# Side-chain swaps in a minibinder for a clostridial YlxR domain

The starting design was an 89-residue minibinder that lay against a YlxR domain-containing protein from Clostridia, using two helices. All structures and outcomes described here were computed, and none was checked by experiment.

Target sequence: MSQKKSSDNFKKPMRRCIGCMESKPKDELVRIAYYEGDLTVDASGRAKGRGVYLCRNAECMELAQKKNALQRNFKTNFDKETINRIFEELRHVE

Starting binder sequence: SKEEEMRELEEDLRDLEDFLEMYQDLAEDNLYPVEFLARILKNDPNASEEDRRDYEMHRKEYFYALEQIKLIKKFIVQAKEKMAAVAAQ

A model of the two together, with the target as the first chain:
């Protein structure tokens, strides 16, 4: 008679998308990191600094850009070129 | 069988170790925002109700991750003890 695995008590932890505000497993999201003034698209998930997460779809990217989600979450006024670069990079992440 | 029981325990241990890493990552992701937002809420007169809600959310996630880590570590010890007992049969 097999017993239920102890690991069955756990499920993948979630992160909240800053666009749609829905929670999803980390591997369904892309991380954006802020460290010492640098804002980066963190494809590996290992970049230093504070991280926020965004769904890998154009709708969430557009929503986050429109509502200034990066500026609000990091409490920093990034210039327009920086914001445009980040969202352009996000649109090329698979 | 003994071999089947050992295989199931080994698989469970590997899954538990994967979950441990995942929840350690969750705790790390929430620690800095908790510290940052706590400072904002204490010191910034323009702090918003959204900032307070974000703080509470990150704080809740941080402590949840710590509770899961504690439980996962307990199950890892138990799995290793069971494997040793099975190997001794």
């Amino acid at each position: 008679m097999s017993q239920k695995k102890s690991s069955d008590n756990f499920k993948k932890p979630m992160r909240r998308c800053i666009g749609c505000m829905e929670s999803k497993p980390k591997d369904e999201l892309v991380r954006i990191a802020y460290y010492e003034g640098d804002l980066t698209v963190d494809a590996s998930g290992r970049a230093k600094g504070r991280g926020v997460y965004l769904c890998r779809n154009a709708e969430c990217m557009e929503l986050a850009q429109k509502k200034n989600a990066l500026q609000r979450n990091f409490k920093t006024n990034f210039d327009k070129e920086t914001i445009n670069r980040i969202f352009e990079e996000l649109r090329h992440v698979e | 069988s003994k071999e089947e029981e050992m295989r199931e325990l080994e698989e469970d241990l590997r899954d538990l170790e994967d979950f441990l890493e995942m929840y350690q990552d969750l705790a790390e992701d929430n620690l800095y925002p908790v510290e940052f937002l706590a400072r904002i809420l204490k010191n910034d007169p323009n702090a918003s109700e959204e900032d307070r809600r974000d703080y509470e959310m990150h704080r809740k996630e941080y402590f949840y991750a710590l509770e899961q880590i504690k439980l996962i570590k307990k199950f890892i010890v138990q799995a290793k003890e069971k494997m040793a007992a099975v190997a001794a049969q």

The binder's first helix followed the target's N-terminal segment, from Lys5 to Pro13, and continued past Arg15, Lys26, Tyr53 and Arg50. The second helix met target Phe10 at one end and Arg16, Arg72 and Lys75 at the other. Each round changed the binder in the best design so far, called the reference, and was compared with it.

Round 1. The swap E8D shortened an acidic side chain in the first helix, where Glu8 only grazed target Ser2. The change was predicted to be tolerated, with no gain, and the reference stayed. Asp8 made no lasting contact, suggesting that the original touch had contributed little.

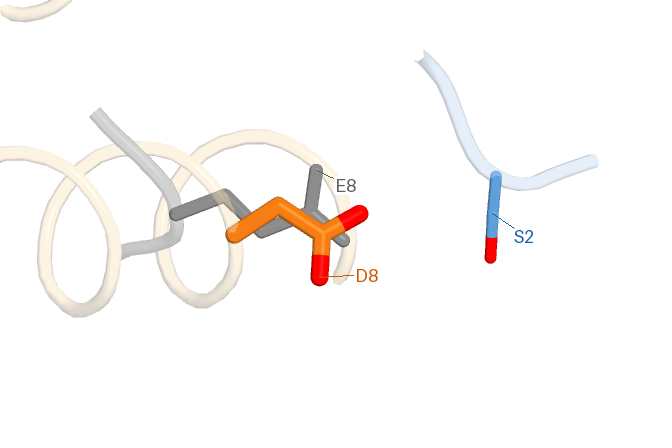
E8D is shown near target Ser2, with the old side chain gray, the new one orange and target residues blue. Throughout, dashed lines are the polar contacts of just the one model drawn; a bond that most other predictions lack is treated as absent in the text.

Round 2. D29E and F75W each enlarged a contact residue. Binder Asp29 formed a salt bridge with target Arg15 and both hydrogen-bonded to and packed against Tyr53, while binder Phe75 rested on target Ser6, Asn9 and Phe10. The modelled interface deteriorated sharply, leaving no reliable binding pose, and the pair was dropped. A longer acid may have overshot its partners, or the larger ring may not have fitted; the two effects could not be separated.

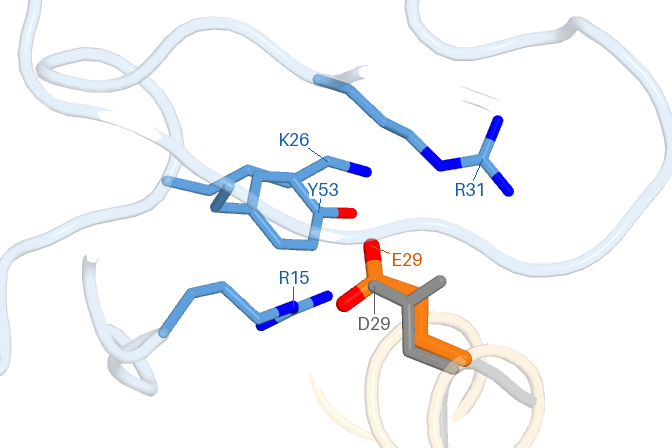
D29E is shown with target Arg15, Lys26, Arg31 and Tyr53, the variant laid onto the earlier pose.

Round 3. N43E put a negative charge in place of binder Asn43, which had no persistent contact with the target. The variant ranked level with the reference and was not kept. Glu43 found no partner either, so the charge was probably too remote to matter.

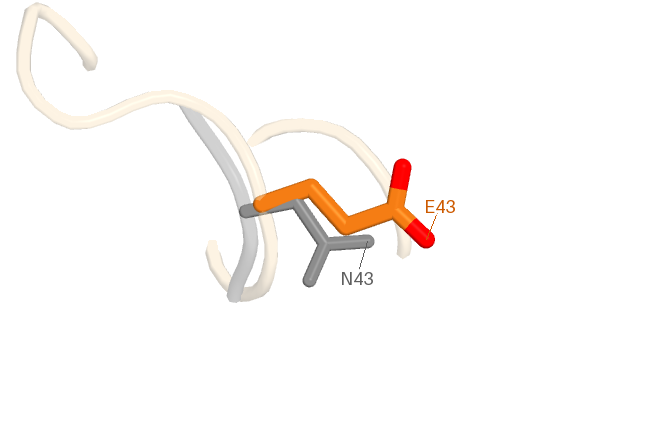
N43E is shown with the old binder laid onto the new pose and no target residue near enough to draw.

Round 4. E8R reversed the charge beside target Ser2, and L71I reshaped a second-helix leucine that lay against target Phe10. Together they were predicted to be tolerated, and the reference stood. Arg8 packed against target Gln3 and hydrogen-bonded to its backbone, Ile71 still met Phe10, and binder Phe75 lost touch with target Asn9. Gains and losses may have cancelled, or all may have been minor.

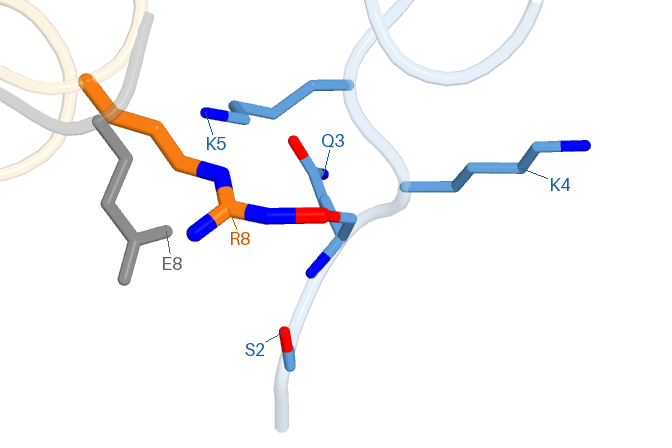
E8R is shown beside target Ser2, Gln3, Lys4 and Lys5.

Round 5. L16E made an acid of binder Leu16, which packed on target Ser6, Ser7 and Phe10, and E61D shortened a residue that had no regular partner. The pair was predicted to be severely damaging and was discarded. No dependable pose emerged. The likelier cause was L16E, since burying a charge against a phenyl ring is costly, although it was not tried alone.

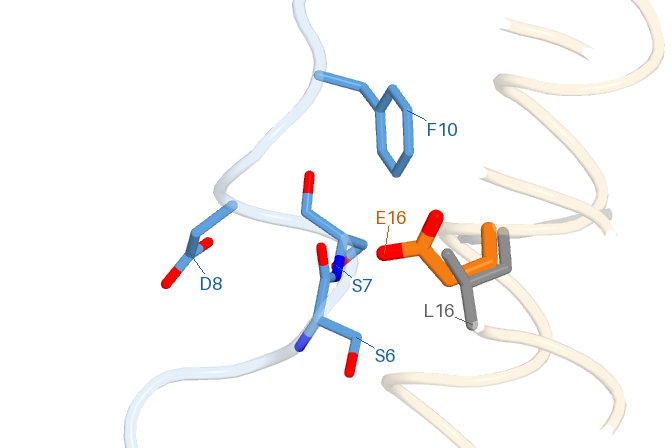
L16E is shown with target Ser6, Ser7, Asp8 and Phe10, the variant overlaid on the earlier pose.

Round 6. Y23A removed a binder ring that lay on target Pro13 and hydrogen-bonded to the backbone of Lys11. D54E lengthened the acid paired with target Arg16. The variant ranked worse and was set aside. Ala23 no longer engaged the target, and Glu54 left Arg16 for salt bridges with target Arg50 and Lys75. These new pairings apparently did not make up for what the two swaps had cost.

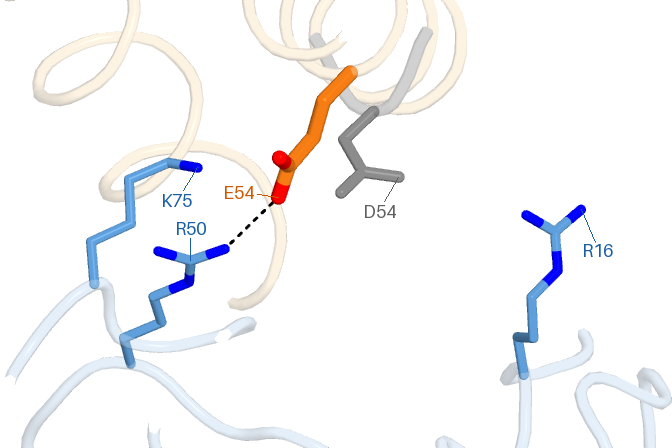
D54E is shown among target Arg16, Arg50 and Lys75.

Round 7. E11R replaced the binder glutamate that formed a salt bridge with target Lys5, and I72T replaced an isoleucine touching target Phe10. The result was expected to be a much weaker binder, and the reference was unchanged. The variant could not be placed with confidence. Repulsion from Lys5 and a smaller, more polar neighbor for Phe10 were both plausible causes.

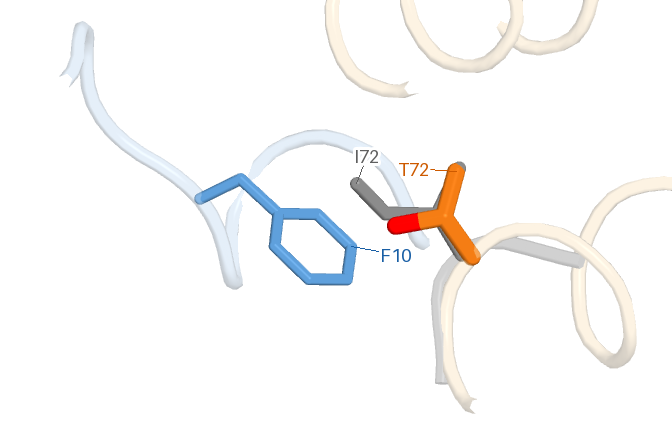
I72T is shown next to target Phe10, the variant laid onto the earlier pose.

Round 8. M57Q introduced an amide at binder Met57, which only brushed target Arg16. The modelled interface was essentially unchanged, so the swap was not adopted. Gln57 brushed the same arginine, as might be expected of a similarly sized side chain at the rim.

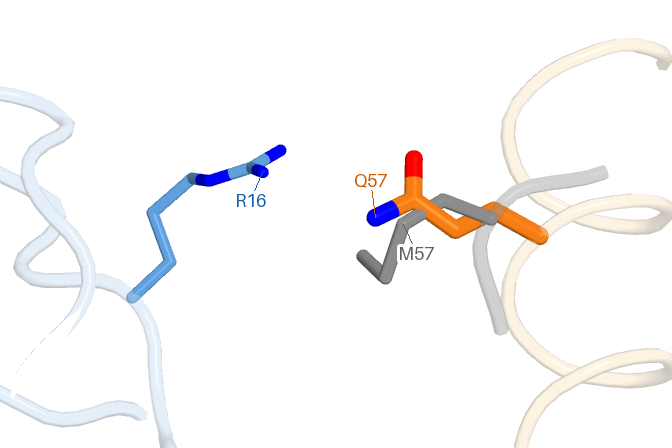
M57Q is shown beside target Arg16.

Round 9. Y23D and L26W altered both binder residues on successive helical turns beside target Pro13. Tyr23 also bonded to the backbone of target Lys11, and Leu26 also packed on target Arg15. This variant ranked far worse and was rejected. With no trustworthy pose, the reason could only be inferred: aspartate lacked the tyrosine's reach and ring, and tryptophan may have crowded the site.

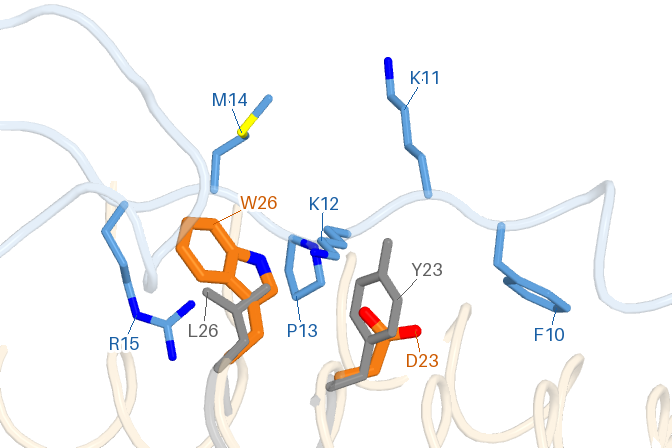
L26W and Y23D are shown along target Phe10 to Arg15, the variant overlaid on the earlier pose.

Round 10. Q68V placed a small hydrophobic residue where binder Gln68 lay against target Phe10. It was predicted to be tolerated but brought no advantage, and the reference remained. Val68 kept the contact, suggesting that the amide was dispensable here.

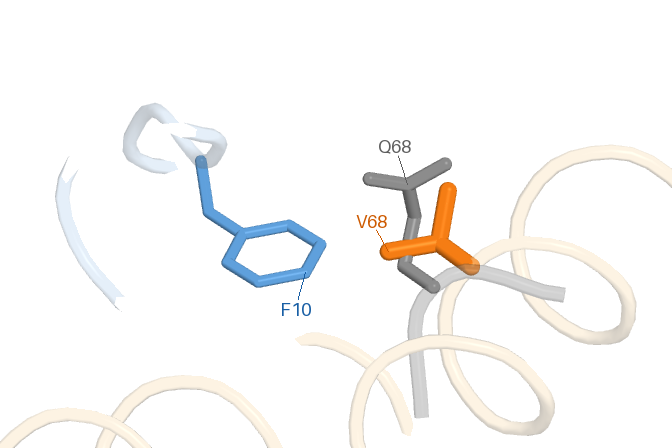
Q68V is shown against target Phe10.

Round 11. E8D again shortened the acid near target Ser2, this time with L26A, which trimmed the leucine lying on target Pro13 and Arg15. The modelled interface improved, and the variant became the reference, carrying both swaps forward. Asp8 had no stable contact, Ala26 touched only Pro13, and binder Asp25 added a salt bridge with target Arg15 to its existing one with Lys26. Because E8D alone had been neutral, L26A was the probable source of the gain, perhaps by making room for Arg15 to reach Asp25.

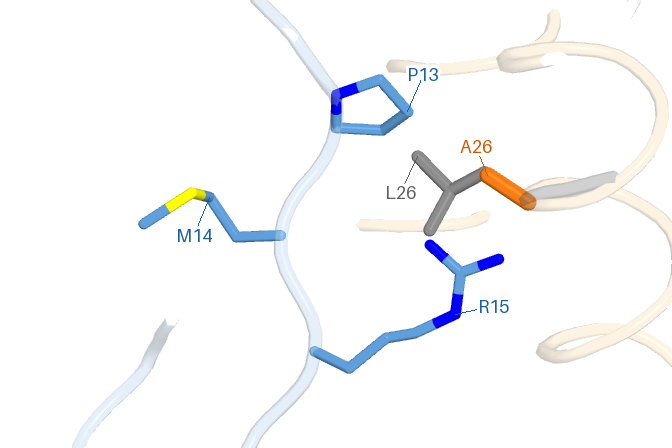
L26A is shown with target Pro13, Met14 and Arg15.

Round 12. F19M substituted a flexible chain for the binder ring packed on target Ser7, Phe10 and Lys11. With it came D29E, lengthening the acid held by target Arg15 and Tyr53. The combination was expected to bind far more weakly and was not retained. No convincing pose was found. D29E had now appeared in two such variants, which cast suspicion on it, though loss of the flat Phe19 surface could also have been responsible.

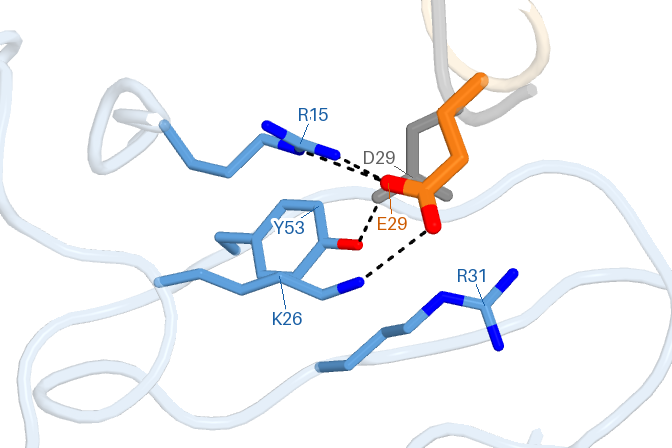
D29E is shown among target Arg15, Lys26, Arg31 and Tyr53.

Round 13. D25W set a large aromatic residue in place of binder Asp25, the salt-bridge partner of target Arg15 and Lys26. On its own, this swap was predicted to be highly damaging, and the reference held. Trp25 packed against target Arg15, Lys26 and Tyr53, but the position's salt bridges were gone and binder Asp29 no longer packed on Tyr53. Extra surface seemed a poor substitute for charge pairing in this basic patch.

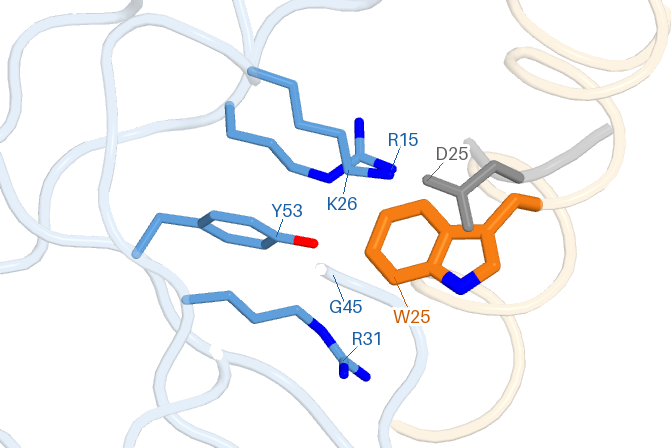
D25W is shown with target Arg15, Lys26, Arg31, Gly45 and Tyr53.

Round 14. P33A replaced a proline within the first helix that made only a glancing contact with target Arg50. The swap was predicted to be advantageous and was carried into a new reference. Ala33 touched Arg50 just as lightly, but binder Tyr32 gained packing on target Gly49, and binder Ile40 on target Lys75. Proline cannot donate a backbone hydrogen bond and tends to bend helices, so alanine may have let this stretch settle closer to the target.

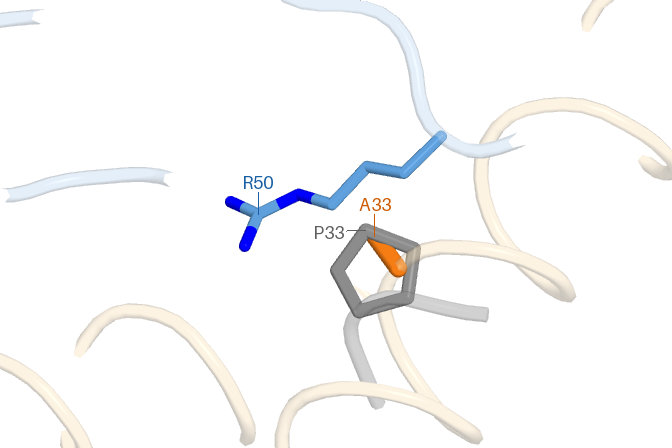
P33A is shown near target Arg50.

Round 15. D25Y exchanged the acid between target Arg15 and Lys26 for tyrosine, while Y32F took the hydroxyl from the ring lying on target Gly49 and Arg50. The variant ranked worse and was not taken forward. Tyr25 packed on target Lys26 and Gly45 and hydrogen-bonded to Arg31 and the Gly45 backbone, while Phe32 kept only Gly49. The missing salt bridges were a likely cost, as with tryptophan, but the lost Arg50 contact may have contributed.

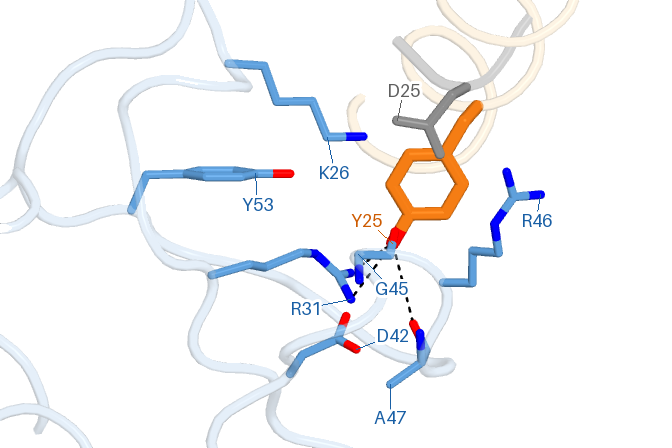
D25Y is shown with nearby target residues, including Lys26, Arg31, Gly45 and Tyr53.

Round 16. L37P put proline into the first helix, where Leu37 skimmed target Arg50, and F75W enlarged the ring on target Ser6, Asn9 and Phe10. The modelled interface deteriorated greatly, no credible pose remained, and both swaps were dropped. Proline may have distorted the helix, but F75W had also been part of the large setback in round 2, so neither could be singled out.

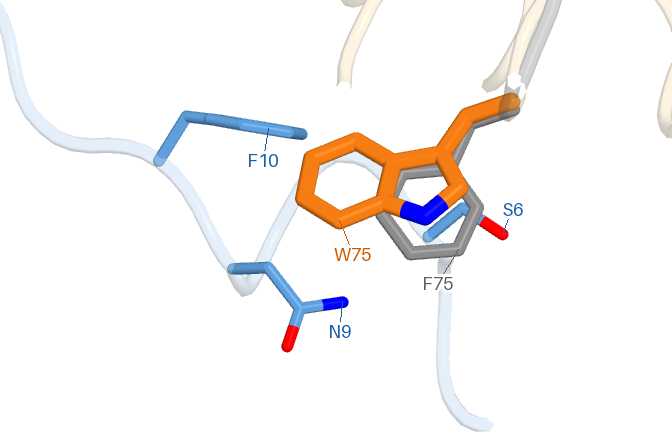
F75W is shown with target Ser6, Asn9 and Phe10, the variant laid onto the earlier pose.

The best design overall was that of round 14, carrying E8D, L26A and P33A. It ranked far better than the start, and its interface was predicted with confidence.

Final binder sequence: SKEEEMRDLEEDLRDLEDFLEMYQDAAEDNLYAVEFLARILKNDPNASEEDRRDYEMHRKEYFYALEQIKLIKKFIVQAKEKMAAVAAQ

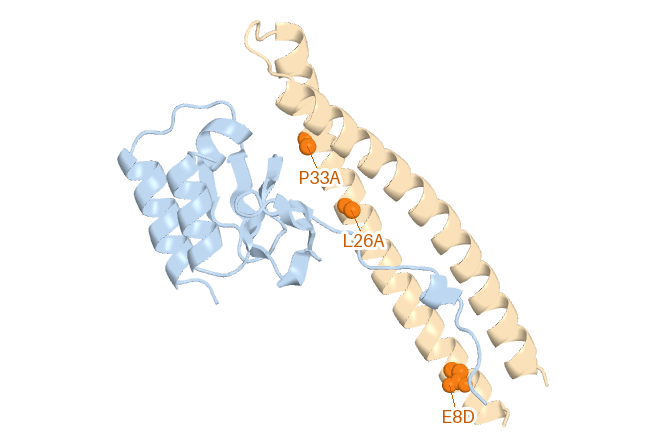
The final complex is shown with the target pale blue, the binder pale orange and the side chains that differ from the start as orange spheres.

For this target, the predictions favored a binder that combined hydrophobic packing with well-placed acids. Binder Leu16, Phe19, Leu71, Ile72 and Phe75 surrounded target Phe10, while Met22 and Tyr23 covered Pro13. Farther along, binder Tyr32, Phe36 and Ile40 lay against the surface formed by target Gly49, Arg50, Phe74 and Lys75. Among the acids, binder Asp25 had the clearest support, pairing with target Arg15 and Lys26, and Asp29 engaged Arg15, Arg31 and Tyr53. Binder Glu11, Glu50, Asp51 and Asp54 met target Lys5, Arg72, Lys75 and Arg16, respectively, and Asp12 hydrogen-bonded to Ser6 and Ser7.

The predictions also favored alanine at binder positions 26 and 33, and were indifferent to the swaps tried at 8, 43, 57, 68 and 71. They argued against aromatic residues at 25 and proline within the first helix. Less certainly, because these swaps came in pairs, they disfavored charged or polar residues at 16 and 72, arginine at 11, loss of the rings at 19 and 23, longer acids at 29 and 54, and tryptophan at 26 or 75.